Q: What surface of the target does this binder cover?

A: The target is LptC, the periplasmic protein of the LPS export ABC transporter, from Flavobacteriaceae. The 63-residue minibinder pairs one strand with an exposed target strand and lays a helix across the neighbouring sheet. All structures and outcomes here are computational estimates, and none has been measured.

Q: The target sequence is: MKLSYNIYLKTVAILFATVFFSCQDNYDDIKRMQKASIEPAGIAEDINLKHTDSGRVKLHLISKKMLDFSNKEFSHTIFPEGIELHLYDIDDETKETIITADYAITYDKTDLIDLRGNVQITTPEGKKLSAEQLYYDQETEWIFTNHEYKYEGEDGGYNIGKGGFDANSDMSIFSSIDNDGQQYIND

The starting binder, our first reference, is: MVLEIDGKPVRVYEKDDGTVVFVLSDEEDAPEPDPDYSEEQVRRFVLSAFLSADSAEFEARLR

Modelled complex:
Amino acid sequence: MKLSYNIYLKTVAILFATVFFSCQDNYDDIKRMQKASIEPAGIAEDINLKHTDSGRVKLHLISKKMLDFSNKEFSHTIFPEGIELHLYDIDDETKETIITADYAITYDKTDLIDLRGNVQITTPEGKKLSAEQLYYDQETEWIFTNHEYKYEGEDGGYNIGKGGFDANSDMSIFSSIDNDGQQYIND
Amino acid sequence: MVLEIDGKPVRVYEKDDGTVVFVLSDEEDAPEPDPDYSEEQVRRFVLSAFLSADSAEFEARLR
């Protein structure tokens, strides 16, 4: 066993030197290979997606750009130029919650949308919420985060939650994880 | 030719302005699918919830 470690050291050194030796003249080739390993499998622009369930529009997704990384072992999709979600009331499609964010990630294994950057929620009753990050679960139709949020009720009262919240899509059911200040909750 | 993904029909067509449309629907009046698209290409752009909906429509310009 120890008899072979000099061979291993020479093999490792040759491989290491080969990489470094090539880097001086082939830096662009290495950059292209690294870029290719991070390049998306697909690019889409001007995205408009609607989901209908039981004859009613349930979700409408709008975005300028979508990058698909289904070529990765942990497949995901990103929306690097922002996203707008319209979540429709099950009984009245004229009532909608609108969620906007600067960036979003979706994962192929889950129904979660990870929303990031200036996340804003507006409900049909005029409730508003802002946070730097939250999740929307498409399967359960719930919104949640463990990040700080600012909530503004329809009457203009507001609270800041430090530990996150969970809520249904119109925030008629709302639970704060860390109760700092007053919360407006409609059951 | 109609693509079948997870046992569901997905129709693909292109509008005059170059927008590509993917439609999950049981309706027979759906536009004729574009045969140049594969199941892998369609899955690339649809969200995981697209195939679980009763019907869905995705529109985009593809690159």

What happens with the binder swaps Ser52→Phe + Ala53→Gly + Ala56→Phe + Glu57→Thr?

A: In the reference, Ser52 on the helix has no steady contact. Ala53 rests on target His51, Ala56 grazes target Lys50 and His51, and Glu57 pairs its backbone with target Lys50. The candidate ranks higher and becomes the reference. Phe52 settles against target Leu49, Leu61, Phe79, Thr106, Ile113 and Gln138, while Gly53 and Phe56 touch little and Thr57 keeps the pairing. Covering that largely hydrophobic patch with a ring probably helps, though no swap is isolated.

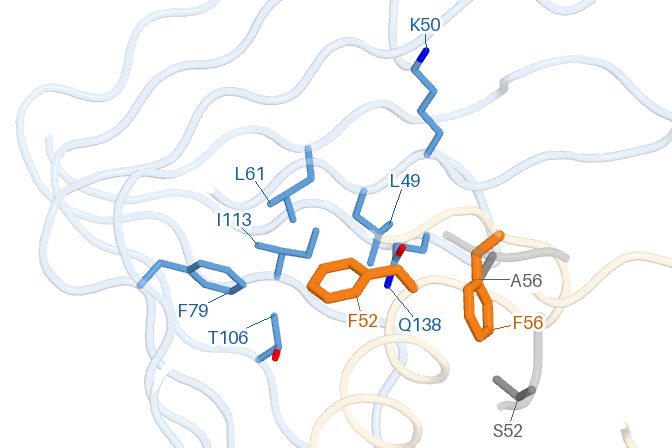
Ser52→Phe and Ala56→Phe near target Leu49, Leu61 and Phe79, with the old binder laid onto the new pose, old side chains gray, new ones orange and target residues blue. In every panel, a dashed line is a polar contact in that particular model; the text goes by what most predictions agree on, which may be fewer bonds.

Q: How about Val20→Ile + Ala49→Val + Phe52→Arg + Thr57→Glu?

A: Binder Val20 has no steady contact, Ala49 grazes target Leu49, Phe52 covers the hydrophobic patch, and Thr57 pairs with target Lys50. By the model, this candidate is far less likely to bind. Arg52 forms a salt bridge with target Asp111 and a hydrogen bond with Gln138, but leaves the patch. Those polar contacts, even with binder Val49 now against target Leu49, seem a poor trade for a buried ring.

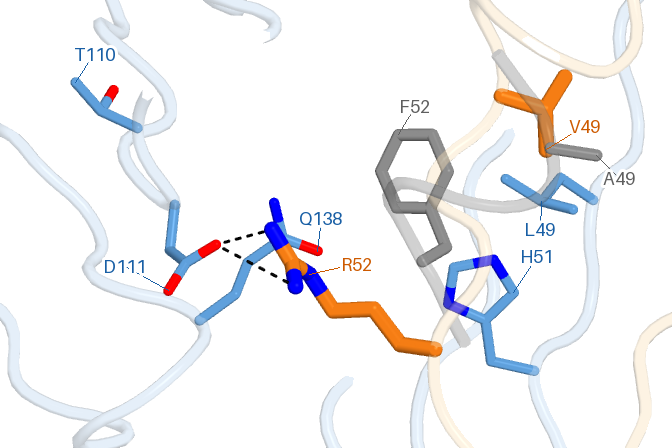
Phe52→Arg and Ala49→Val near target Leu49, Asp111 and Gln138, with the old binder laid onto the new pose.

Q: What does Arg44→His + Ser48→Tyr do?

A: Both sit on the helix. Arg44 touches target Ala41 and Asp68, while Ser48 touches target Met66 and hydrogen-bonds to Asp68 and Thr77. The pair ranks higher, giving a new reference. Tyr48 spreads over target Leu49, Met66, Thr77, Phe79 and Thr106, with a hydrogen bond to Thr106, and His44 bonds to target Ser70. Binder Phe52 gives up target Phe79 and Thr106 but gains packing with His51 and Leu59. Two rings plausibly cover this surface better than one.

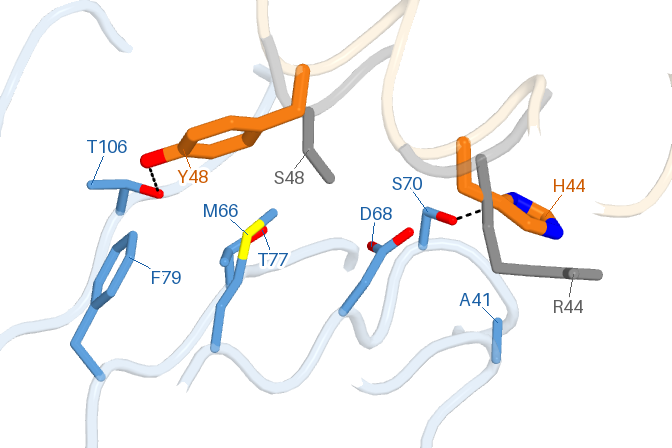
Ser48→Tyr and Arg44→His with target Met66, Ser70, Phe79 and Thr106.

Q: And His44→Phe + Phe52→Thr?

A: Binder His44 touches target Ala41 and Ser70, and Phe52 lies among target Leu49, His51, Leu59, Leu61 and Gln138. This one ranks far lower. Phe44 lies against target Ala41 and Asp68 without the hydrogen bond, and Thr52 reaches only target His51. Threonine is probably too short and polar to cover the leucines.

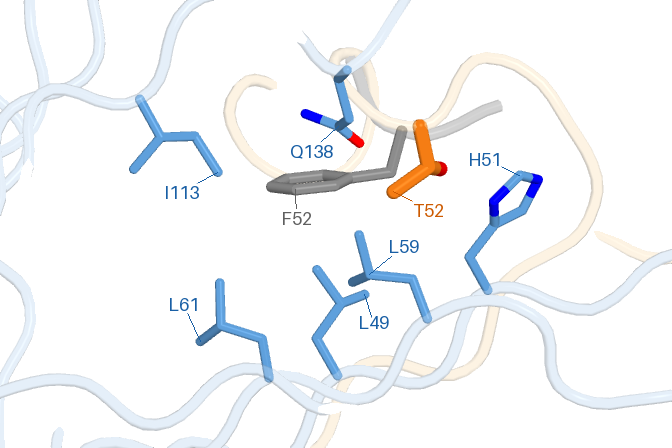
Phe52→Thr with target Leu49, His51, Leu59 and Leu61.

Q: What about Phe45→Ile + Arg61→Val?

A: Phe45, on the helix, covers target Gly42, Ala44 and Met66. Arg61, on the pairing strand, makes a backbone bond with target Glu45 and leans on Asp46. The candidate is far less likely to bind, by the model, which cannot place it reliably. Losing a flat ring, or a positive charge beside two acids, could each matter.

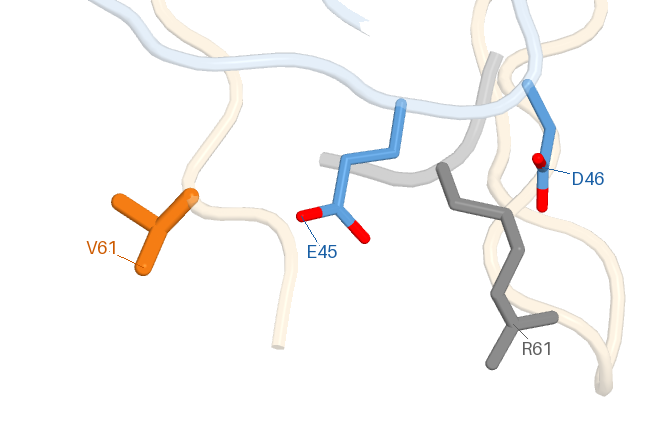
Arg61→Val near target Glu45 and Asp46, with the variant laid onto the earlier design's pose.

Q: How does Leu24→Ala + Val46→Ala + Ser55→Arg fare?

A: Binder Leu24 and Val46 have no lasting target contact. Ser55, in the loop before the pairing strand, hydrogen-bonds to target His51 and Thr52. The candidate ranks higher, and all three swaps carry forward into the reference. Both alanines stay off the target, Arg55 keeps only the backbone bond to Thr52, and binder Phe56 takes over from Tyr48 against target Leu49. These contacts do not explain the gain.

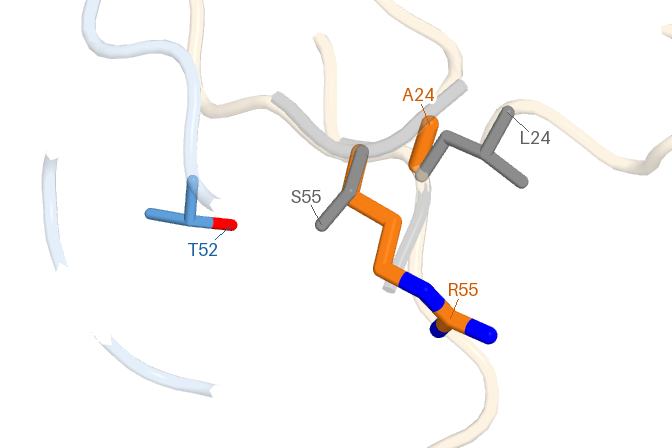
Ser55→Arg and Leu24→Ala, shown with target Thr52.

Q: What comes of His44→Arg + Tyr48→Arg + Arg55→Gln + Thr57→Glu?

A: Binder His44 now bonds to target Asp68, and Tyr48 covers target Met66, Thr77, Phe79 and Thr106. Arg55 and Thr57 make backbone bonds. The ranking is about the same, so the reference stays. Arg48 still touches target Met66, forms salt bridges with Asp68 and Asp108, and hydrogen-bonds to Thr77. Arg44 touches target Ala41 and Asp68, and Gln55 and Glu57 keep the backbone bonds. With acids within reach of position 48, charge pairing may make up for the lost ring.

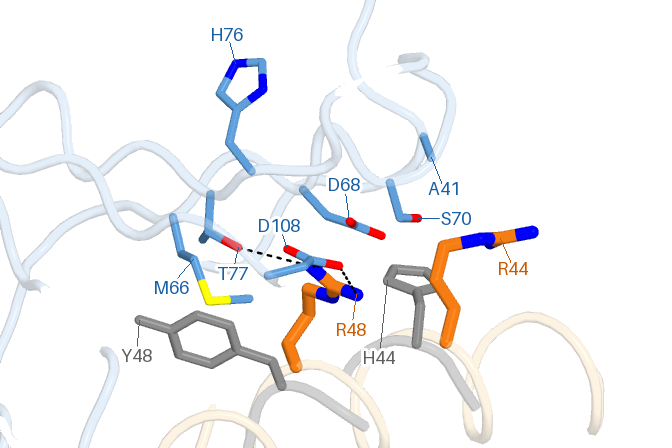
Tyr48→Arg and His44→Arg with target Met66, Asp68, Thr77 and Asp108.

Q: What about Leu51→Met + Phe52→Leu + Phe58→Met + Arg63→Gly?

A: Binder Leu51 touches target Asp108, and Phe52 fills the leucine patch. Phe58 lies on target Ile47, Leu49 and Met66, and Arg63 forms a salt bridge with target Glu45. By the model, the candidate is less likely to bind. Met51 keeps its contact, but Leu52 reaches only target Leu49, Met58 loses target Met66, and Gly63 retains just a backbone bond to target Ile43. Hydrophobicity without the rings' breadth may be insufficient, though the lost salt bridge could also count.

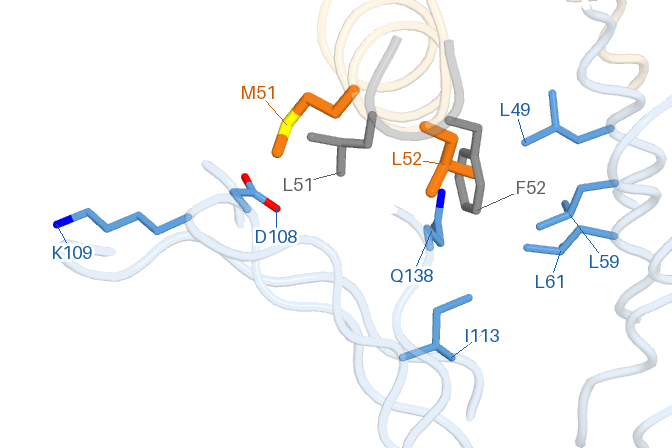
Phe52→Leu and Leu51→Met with target Leu49, Leu59, Leu61 and Asp108.

Q: And Phe52→Asn + Arg55→Gln + Glu59→Met + Ala60→His?

A: Besides Phe52 in its patch, binder Arg55 and Glu59 pair with target Thr52 and Asn48, and Ala60 brushes the target strand from Ala44 to Ile47. This candidate ranks far lower and has no dependable pose. A small polar asparagine facing leucines is a likely cause, although the strand swaps may contribute.

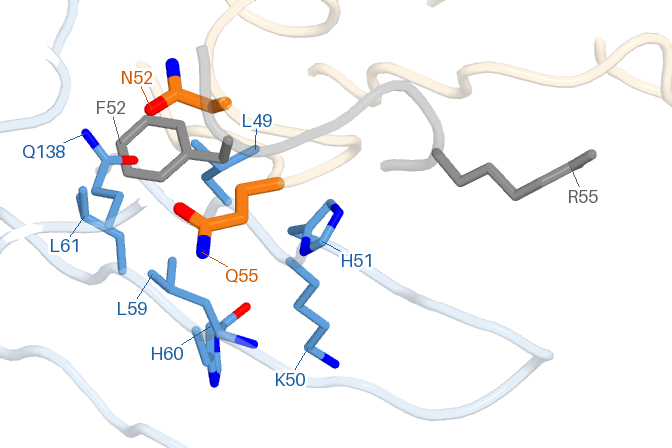
Phe52→Asn and Arg55→Gln near target Leu49, His51 and Leu59, with the variant laid onto the earlier design's pose.

Q: How does Phe52→Ile + Phe56→Leu + Glu59→Asp compare?

A: Binder Phe52 and Phe56 both touch target Leu49, and Glu59 pairs with target Asn48. Binding is far less likely, by the model, and the binder's position is uncertain. Two rings give way to smaller side chains, and aspartate generally suits strands poorly, so both packing and pairing might suffer.

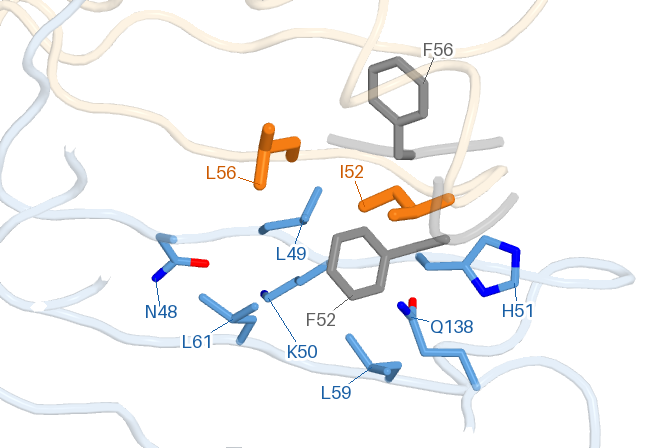
Phe52→Ile and Phe56→Leu near target Leu49, Leu59 and Leu61, with the variant laid onto the earlier design's pose.

Q: What of His44→Lys + Phe52→Asn + Glu59→Asp?

A: These replace the binder's contacts with target Asp68, the leucine patch and Asn48, respectively. The result ranks far lower, with no trustworthy arrangement to inspect. Asn52 and Asp59 have each appeared in another such candidate, so either could be responsible.

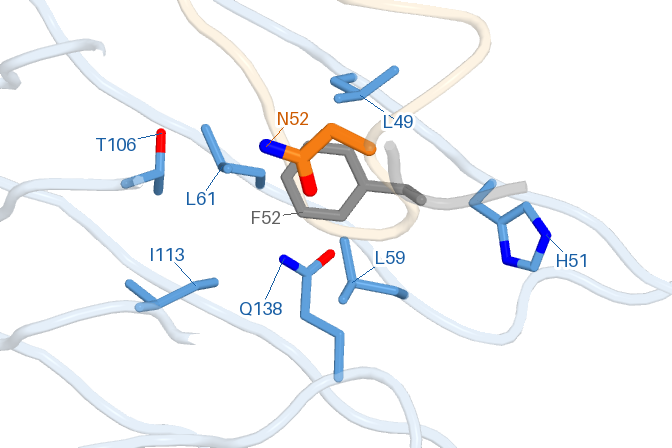
Phe52→Asn near target Leu49, Leu61 and Ile113, with the variant laid onto the earlier design's pose.

Q: And Arg55→Asn + Phe56→Asn + Arg61→Tyr + Arg63→Lys?

A: Binder Arg55 pairs with target Thr52, Phe56 touches target Leu49, and Arg61 and Arg63 lie by target Asp46 and Glu45. The model finds this candidate far less likely to bind and settles on no clear pose. Phe52 is retained, so it appears insufficient by itself. Altering both ends of the pairing strand may undermine it.

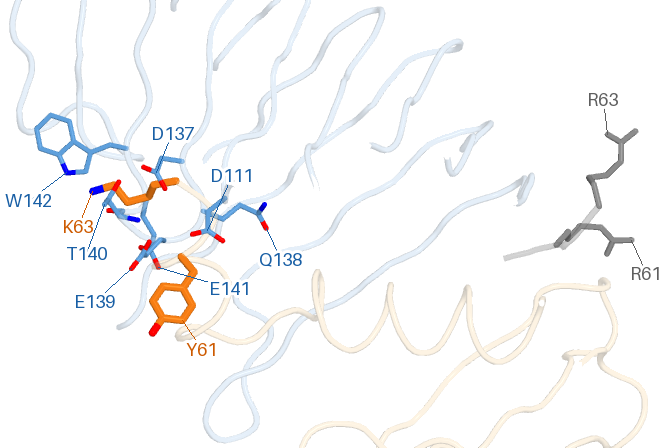
Arg61→Tyr and Arg63→Lys with target Asp111, Asp137 and Gln138, the variant being laid onto the earlier design's pose.

Q: What happens with Phe45→Val + Ala49→Leu?

A: Binder Phe45 covers target Gly42, Ile43, Ala44 and Met66, while Ala49 only skims target Leu49. The candidate ranks lower. Val45 has no steady contact, and although the binder's new leucine meets target Leu49, Tyr48 loses its packing on target Phe79 and Thr106. Valine probably cannot reach, and extra bulk at 49 may disturb the helix's fit.

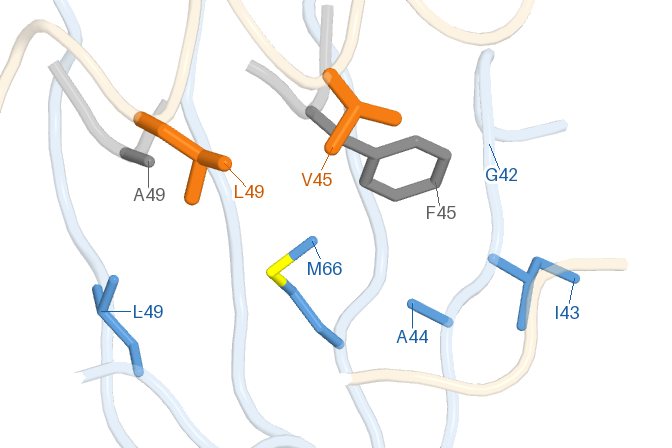
Phe45→Val and Ala49→Leu with target Gly42, Ala44, Leu49 and Met66.

Q: How about Phe45→Trp + Phe58→Leu + Ala60→Phe?

A: Binder Phe45 and Phe58 share target Met66, Phe58 also covers Ile47 and Leu49, and Ala60 has only glancing contact. This ranks lower than the reference. Trp45 keeps the old contacts and adds target Asp68, Phe60 meets target Ala44 and Ile47, and Leu58 retains only target Leu49. Binder Tyr48 again slips off target Phe79 and Thr106, suggesting that bulk gained in one place costs packing in another.

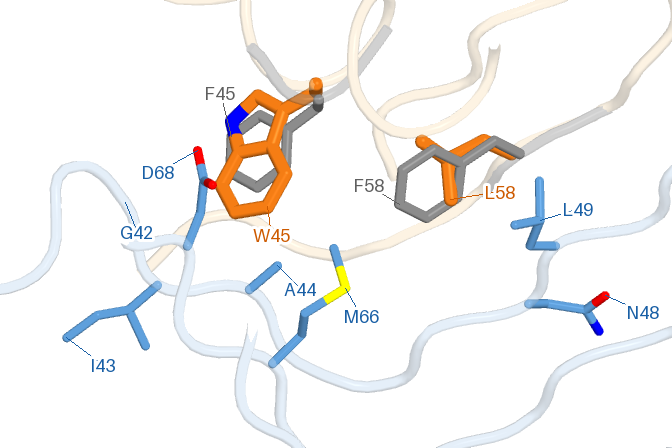
Phe45→Trp and Phe58→Leu with target Ala44, Leu49, Met66 and Asp68.

Q: What does Leu51→Asn + Phe52→Gln + Arg61→Phe do?

A: Binder Leu51 touches target Asp108, Phe52 fills the patch, and Arg61 lies along target Glu45 and Asp46. By the model, binding is far less likely. The pose shifts, none of the new residues holds a steady contact, and binder Tyr48 loses its bond to target Thr106. Making two helix positions polar probably removes an anchor, though the strand swap may share the blame.

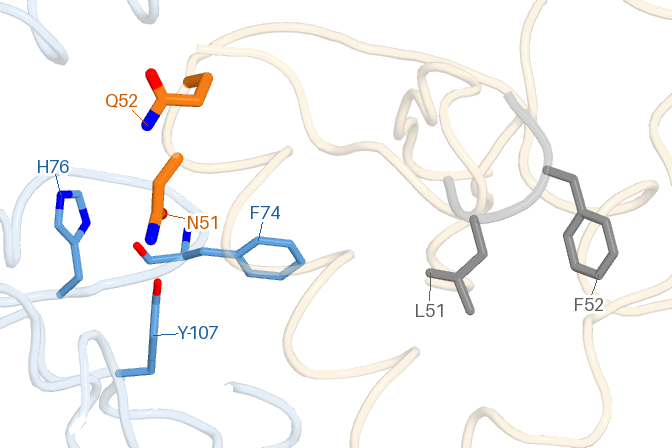
Phe52→Gln and Leu51→Asn with target Phe74, His76 and Tyr107, the old binder being laid onto the new pose.

Q: Which design is best overall?

A: The reference carrying Leu24→Ala + Arg44→His + Val46→Ala + Ser48→Tyr + Ser52→Phe + Ala53→Gly + Ser55→Arg + Ala56→Phe + Glu57→Thr. It ranks far higher than the start, with a confidently predicted interface.

Its sequence is: MVLEIDGKPVRVYEKDDGTVVFVASDEEDAPEPDPDYSEEQVRHFALYAFLFGDRFTFEARLR

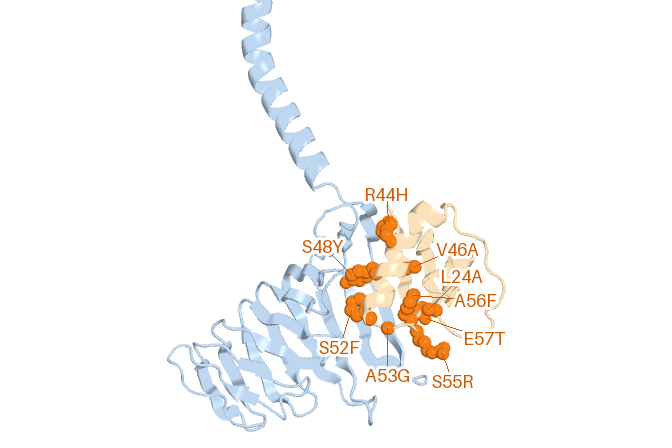
The whole final complex, with the target pale blue, the binder pale orange and side chains that differ from the start as orange spheres.

Q: So what does this target want from a binder?

A: The predictions favor phenylalanine at binder position 52, against target Leu49, Leu59, Leu61 and Ile113. Every candidate replacing it ranks lower, though always alongside other swaps. They also favor Phe45 over target Gly42 to Ala44, and Phe58 over target Ile47, Leu49 and Met66. Position 48 suits a large side chain that can make polar bonds, either tyrosine or, in one comparable candidate, arginine reaching target Asp68 and Asp108.

The binder's loop and strand from 55 to 63 pair with the target backbone from Thr52 back to Ile43, and the favored designs keep Arg61 and Arg63 beside target Asp46 and Glu45. The predictions argue against shrinking the phenylalanines or putting polar or charged residues at 52, and, less firmly, against aspartate at 59 or added bulk at 49 and 60.